Client: The target is a lipocalin-like domain-containing protein from Emticicia. Its site mixes greasy side chains with charged groups and exposed backbone, so a binder has to cover the nonpolar parts without leaving the polar ones stranded.

The target sequence is: MKKLVVALGITIGLLSCQSDISPKKLIGEWSPTYEMQQKENGKWGKWVTINTLMALPNIEFKTSGAFLRDGKPGAECCSAGNKYTVKDKTIFFSDLKDCPNVSCVTGPQWTIYQLDSKVMVIGSAESRSKYLRVK

The starting minibinder, 93 residues long, is: GPVPKGKKAKDKDSPVDQDEVEKLVIEIKKENEDMIKNAKPKDRKKKFEELKAKILKKAKDAGYIKVSVFPPPPFGYKLEYVAIAILEKESSN

Consultant: Every structure and binding effect here is a computed prediction, with nothing measured. Residues belong to the binder unless I call them the target's, and each design is compared with the incumbent, the best one so far.

Client: F70Q, in the first strand: keep or toss, binding-wise?

Consultant: Keep; predicted binding improves, and this becomes the incumbent. Phenylalanine lies against target M36, Q38 and I50, while glutamine retains M36 and Q38. Nearby, S68 gains a hydrogen bond to target Q38, although V25 loses target L53. A slimmer, polar side chain may suit this partly polar patch.

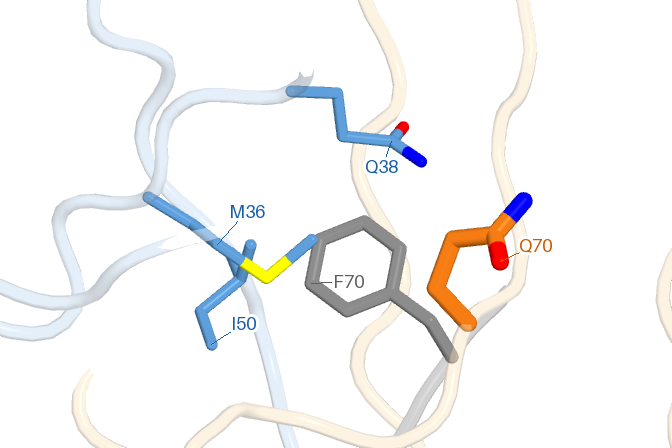
F70Q beside target M36, Q38 and I50, with the old side chain gray, the new one orange and target residues blue. Only one of the repeated predictions is pictured each time, with dashes for its possible hydrogen bonds; the text follows the consensus of the predictions, so the two can differ.

Client: Does P4Y, in the N-terminal loop, make this a weaker binder?

Consultant: No, predicted binding is about unchanged, so proline stays. It only grazes target N51, whereas tyrosine reaches target Y34, M54 and A55 and pairs its backbone with that of T52. K29 also gains a hydrogen bond to the backbone of target L53. The added contacts bring no evident benefit.

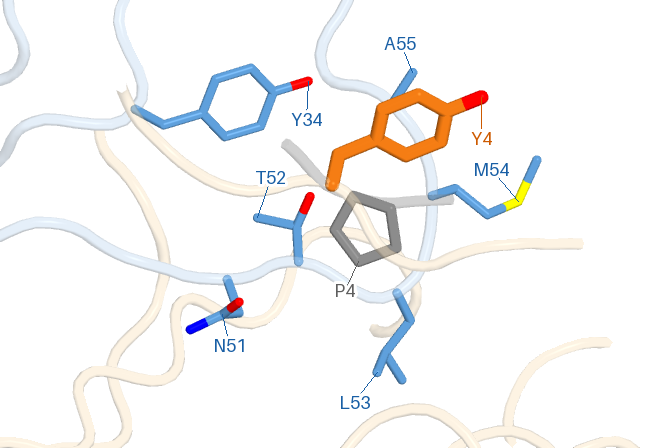
P4Y with target Y34, N51, T52, M54 and A55.

Client: Do S68K in the first strand and P74G in the following loop improve binding?

Consultant: Yes, in the prediction, and both enter the incumbent. Lysine trades serine's hydrogen bond to target Q38 for a salt bridge with target E40. Glycine gives up proline's contacts with target W110, I122 and Y131, and its backbone bonds to target R69 and S79 instead of W110. Elsewhere, I84 adds a backbone hydrogen bond to target N51, while K42 and R44 lose target N101 and E76. The new charge pair or glycine's flexibility could be responsible, but neither is tested alone.

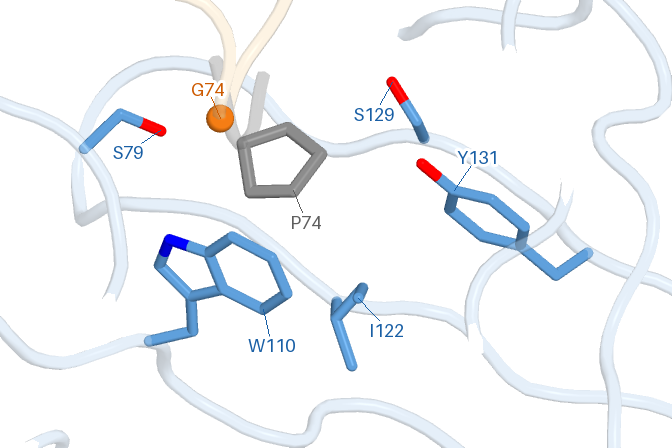
P74G with target S79, W110, I122 and Y131.

Client: What is the net effect of K29L in the first helix plus I84Q in the second strand?

Consultant: A large net loss in predicted binding. In the incumbent, K29 rests on target L53, and I84 both touches target N51 and pairs with its backbone. The variant cannot be placed reliably on the target, so there are no new contacts to show which mutation does the damage.

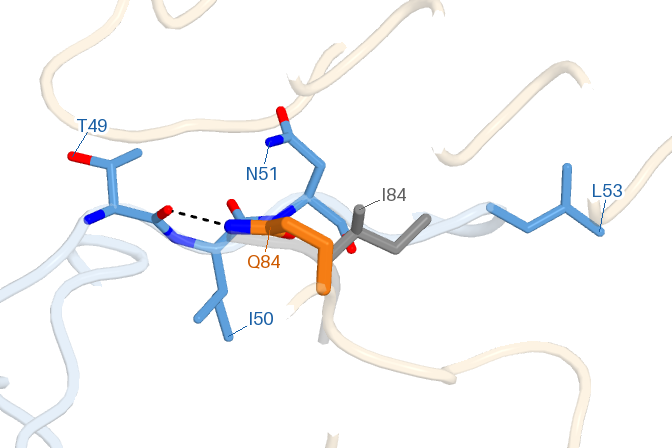
I84Q with target T49, I50, N51 and L53.

Client: Could you check whether V25I, in the first helix, with I84D gives the target a stronger partner?

Consultant: No, a far weaker one is predicted. Position 25 still meets target N51 and L53, and aspartate keeps the backbone pairing with target N51. P72 gains target L56, while I28 loses target L53. These modest shifts hardly explain the loss, though aspartate's charge and poor fit to strands are plausible causes.

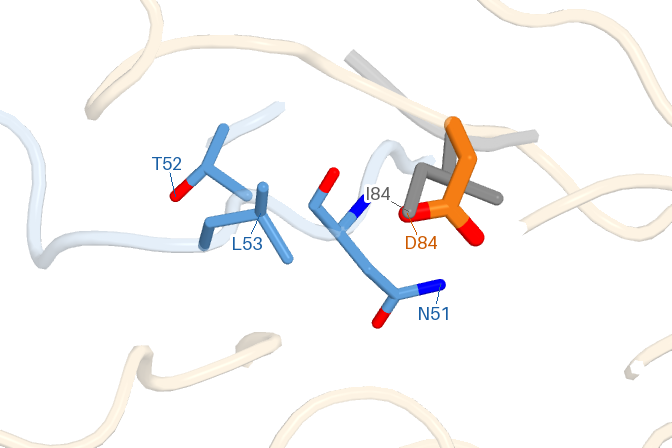
I84D with target N51, T52 and L53.

Client: P72H, in the loop between the strands: keep or toss?

Consultant: Keep; modelled binding improves. Proline merely brushes target M36, whereas histidine settles against target L56. The larger ring probably reaches nonpolar surface that proline misses in the previous incumbent. I84 loses its added hydrogen bond to target N51 but keeps the backbone pairing. The incumbent now carries S68K, F70Q, P72H and P74G.

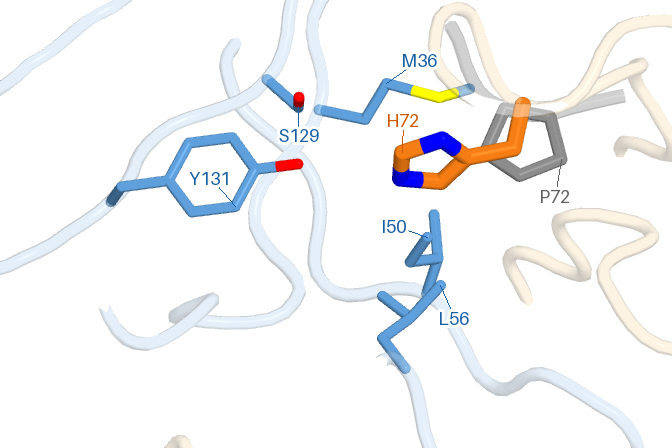
P72H with target M36, I50, L56 and S129.

Client: Does P73L, next along that loop, weaken the binder?

Consultant: No, expected binding is much the same, and the incumbent stands. Proline's contacts with target M36, S127 and R128 give way to leucine's with target W110, I122 and G123. The backbone bond to target S79 passes from G74 to G76, Y77 gains target S103, and I28 loses target L53. It looks like an even trade.

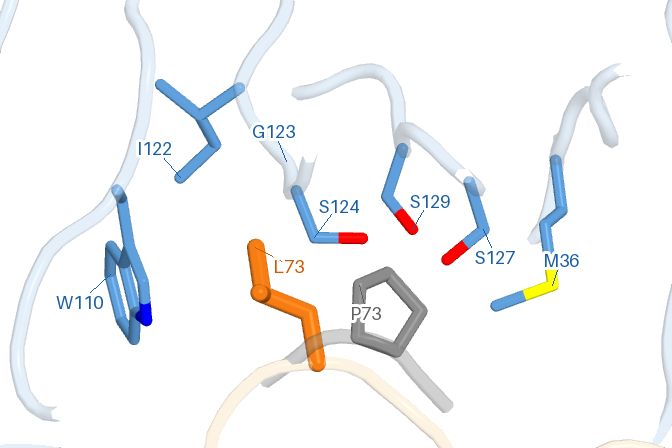
P73L with target M36, W110, I122, G123 and S127.

Client: Does V82T, just before the second strand, improve binding?

Consultant: No, it makes predicted binding worse. Valine sits against target L53, while threonine only skims target N51, T52 and L53. The two have nearly the same shape, so replacing a methyl with a hydroxyl probably spoils a useful hydrophobic contact.

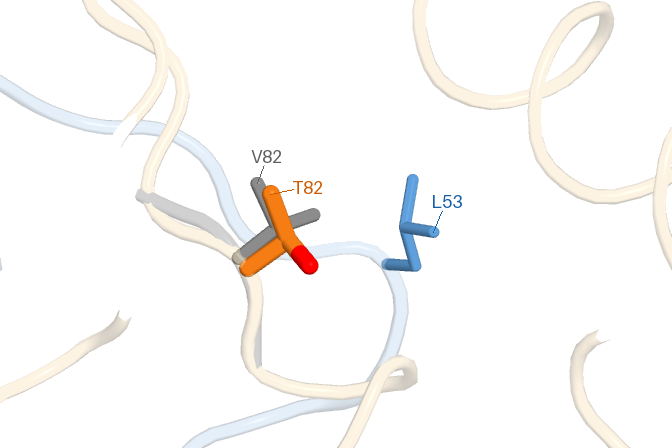
V82T beside target L53.

Client: What is the net effect of altering the incumbent with I84M?

Consultant: No net effect is predicted, so isoleucine stays. Methionine preserves the backbone pairing with target N51 and adds contact with target N51, T52 and L53. Position 84 may prefer nonpolar side chains, though the glutamine and aspartate designs each carry a second mutation.

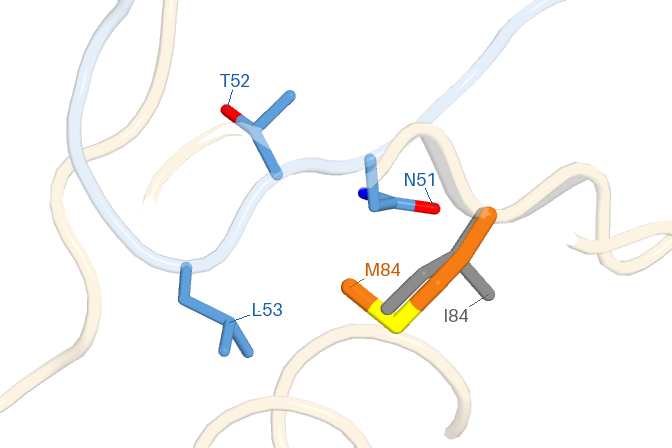
I84M with target N51, T52 and L53.

Client: Does H72F give the target a stronger partner than the incumbent?

Consultant: No, an equivalent one by prediction, and histidine remains. Phenylalanine keeps target L56 and adds target I50 and S129. Both rings reach that leucine, which suggests that covering it matters more than histidine's polarity.

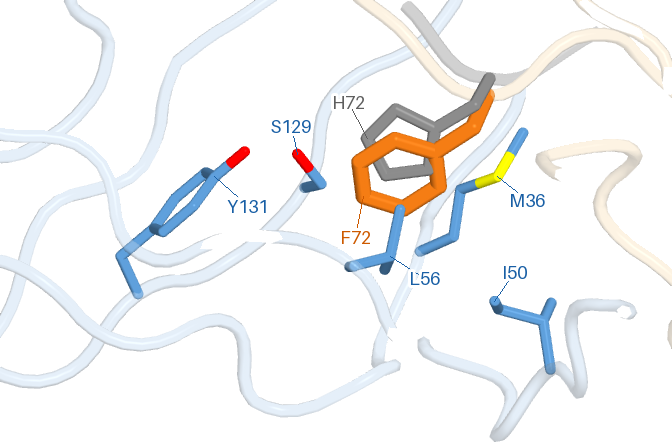
H72F with target I50, L56 and S129.

Client: V3I near the N-terminus, with G74N: keep or toss?

Consultant: Either. Computed binding is essentially unaffected, so the incumbent stays. Valine grazes target L132, and isoleucine finds no lasting contact. Asparagine keeps the backbone bond to target S79, loses the one to R69, lies against target W110, I122 and Y131, and hydrogen-bonds to target S129 and Y131. K29, P41 and R44 also gain contacts. Glycine therefore seems not to be essential.

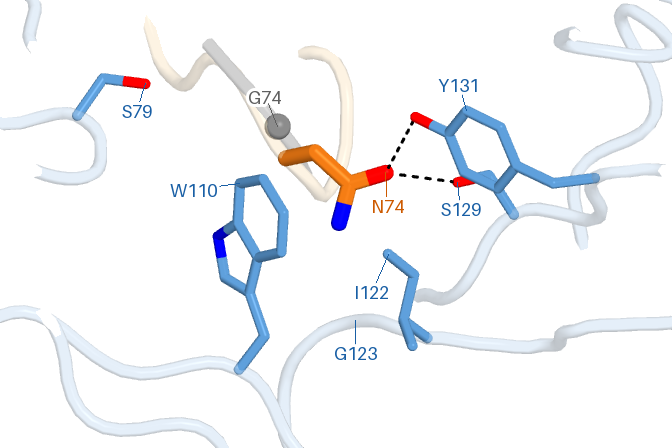
G74N with target S79, W110, I122, S129 and Y131.

Client: Does Q70Y make this a weaker binder?

Consultant: No, predicted binding holds level, and glutamine is retained. Tyrosine touches the same target residues, M36 and Q38, while I28 loses target L53. Since this ring is tolerated, size alone is unlikely to explain the gain from F70Q. A polar tip, which glutamine and tyrosine share, may matter more.

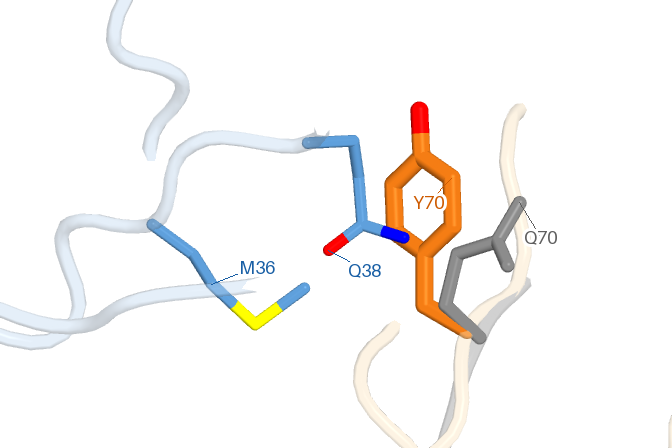
Q70Y with target M36 and Q38.

Client: Do I28F in the first helix and F75E in the loop between the strands improve binding?

Consultant: No, they make modelled binding worse. F28 makes only glancing contact with target L53, where isoleucine sits firmly. F75 covers target L56, P57 and R69; glutamate keeps P57 and forms a salt bridge with R69 but leaves L56. The charge pair apparently cannot repay the lost packing, although either mutation could be at fault.

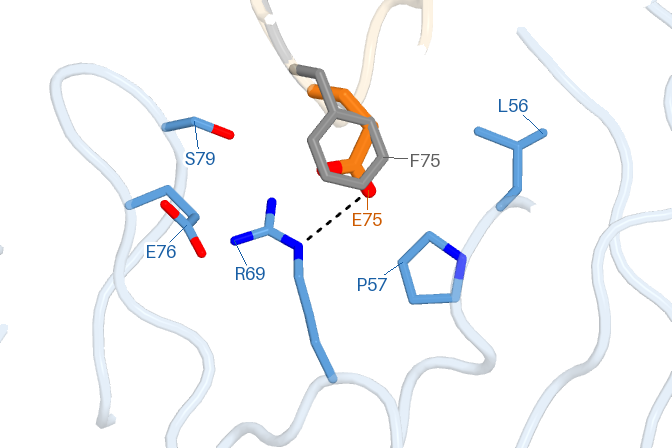
F75E with target L56, P57 and R69.

Client: What is the net effect of P71M, in that same loop?

Consultant: A large net loss in computed binding. Both residues scarcely reach target M36 and S127, so the contacts do not explain it. Proline restricts the backbone and may hold the loop in a shape that presents its neighbours to the target.

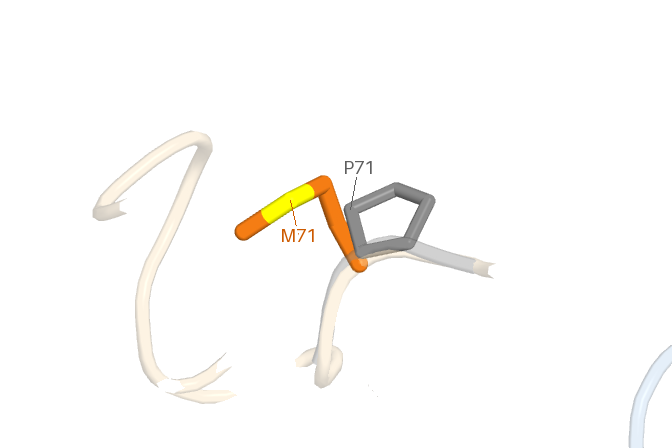
P71M, with no target residue close enough to be drawn.

Client: Would L51M in the second helix, together with F75N, give the target a stronger partner?

Consultant: No, a weaker one is expected. Methionine makes fuller contact with target L53 than leucine does. Asparagine hydrogen-bonds to target R69 but gives up the ring's packing against target L56, P57 and R69. Both designs that put a polar residue at 75 fall behind, which points to the ring's value without isolating it.

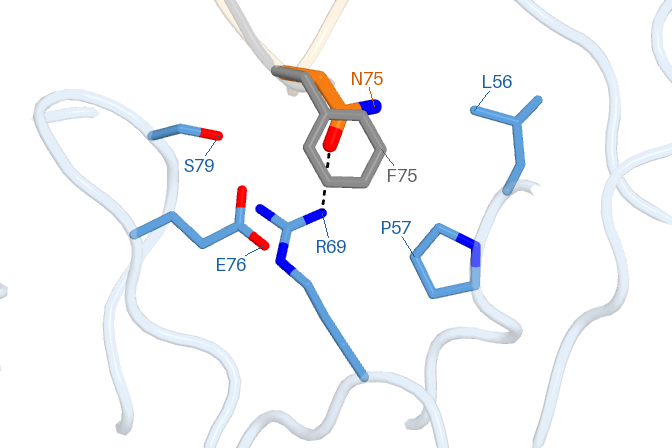
F75N with target L56, P57 and R69.

Client: K8S, in the N-terminal loop: keep or toss?

Consultant: Either; predicted binding hardly moves, and lysine stays. It only brushes target T49, and serine has no stable contact, so this position seems to contribute little.

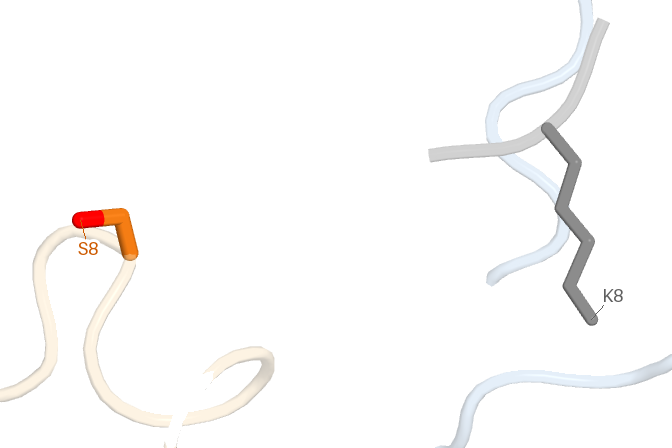
K8S, with the old binder laid onto the new pose and no target residue near enough to be drawn.

Client: Do K7W in that loop and A83Y in the second strand make the binder weaker?

Consultant: Yes, far weaker in the prediction. Position 7 has no lasting target contact before or after. Tyrosine at 83 meets target M36 and I50, as alanine does, but Q70 loses target Q38. Crowding in a space suited to a methyl group is a likely reading, though K7W cannot be excluded.

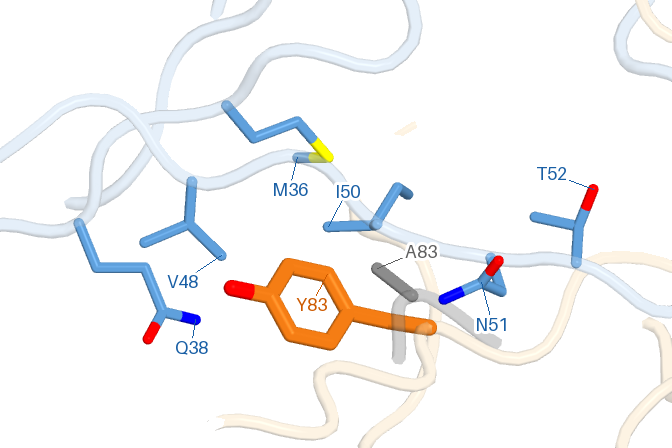
A83Y with target M36, Q38 and I50.

Client: Does P41V, in the second helix, improve binding?

Consultant: No, it is predicted to be roughly neutral and is not carried forward. Proline skims target C77 and V102. Valine sits more firmly on target C77, while I28 loses target L53, and those changes may offset each other.

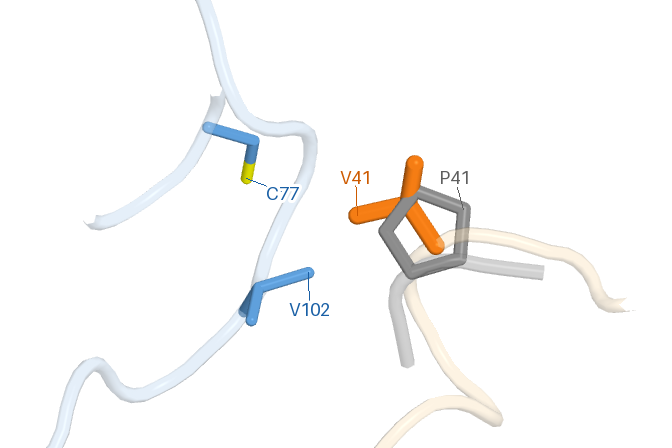
P41V with target C77 and V102.

Client: What is the net effect of I36T in the first helix plus A85P in the second strand?

Consultant: A large net loss in expected binding. In the incumbent, I36 touches target L53 and A85 touches target V48, but the variant has no dependable bound arrangement. Threonine brings polarity to a greasy contact, and proline removes a backbone NH beside the residue that pairs with target N51. Either could be harmful.

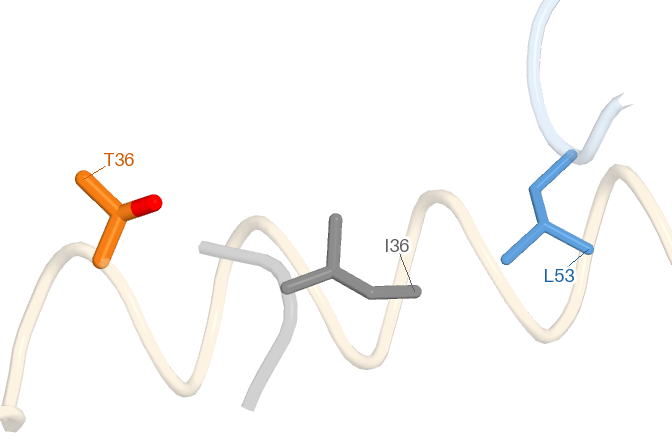
I36T near target L53, with the variant laid onto the earlier design's pose.

Client: Which design is best overall?

Consultant: The one carrying S68K, F70Q, P72H and P74G. It is predicted to bind far better than the starting design, with a confidently modelled interface.

Its sequence is: GPVPKGKKAKDKDSPVDQDEVEKLVIEIKKENEDMIKNAKPKDRKKKFEELKAKILKKAKDAGYIKVKVQPHPGFGYKLEYVAIAILEKESSN

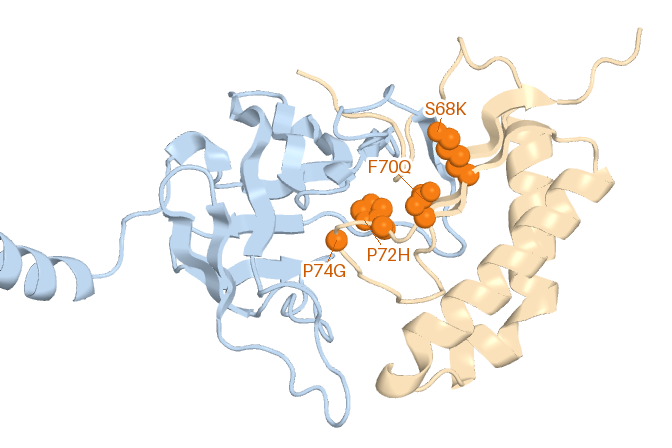
The whole final complex, with the target pale blue, the binder pale orange and side chains that differ from the start as orange spheres.

Client: So what does this target want from a binder?

Consultant: The predictions favor a nonpolar collar around target L53, formed by V25, I28, I36, V82 and the side chain of K29. Beside it, the backbone of E80 pairs with target L53 and M54, and that of position 84 with target N51. Isoleucine or methionine serves at 84, flanked by small residues at 83 and 85, with A85 and L87 covering target V48.

In the first strand and the following loop, they favor lysine at 68 facing target E40, a polar-tipped residue at 70, proline at 71 and a ring at 72 against target L56. Phenylalanine at 75 covers target L56, P57 and R69, and K78 pairs with target E76. Positions 73 and 74 allow some variety.

They disfavor threonine at 82 and methionine in place of P71. Less certainly, because the evidence comes from paired mutations, they argue against polar residues at 75 or 84, bulk at 83 and proline at 85. Extra contacts alone, as at position 4, need not improve predicted binding.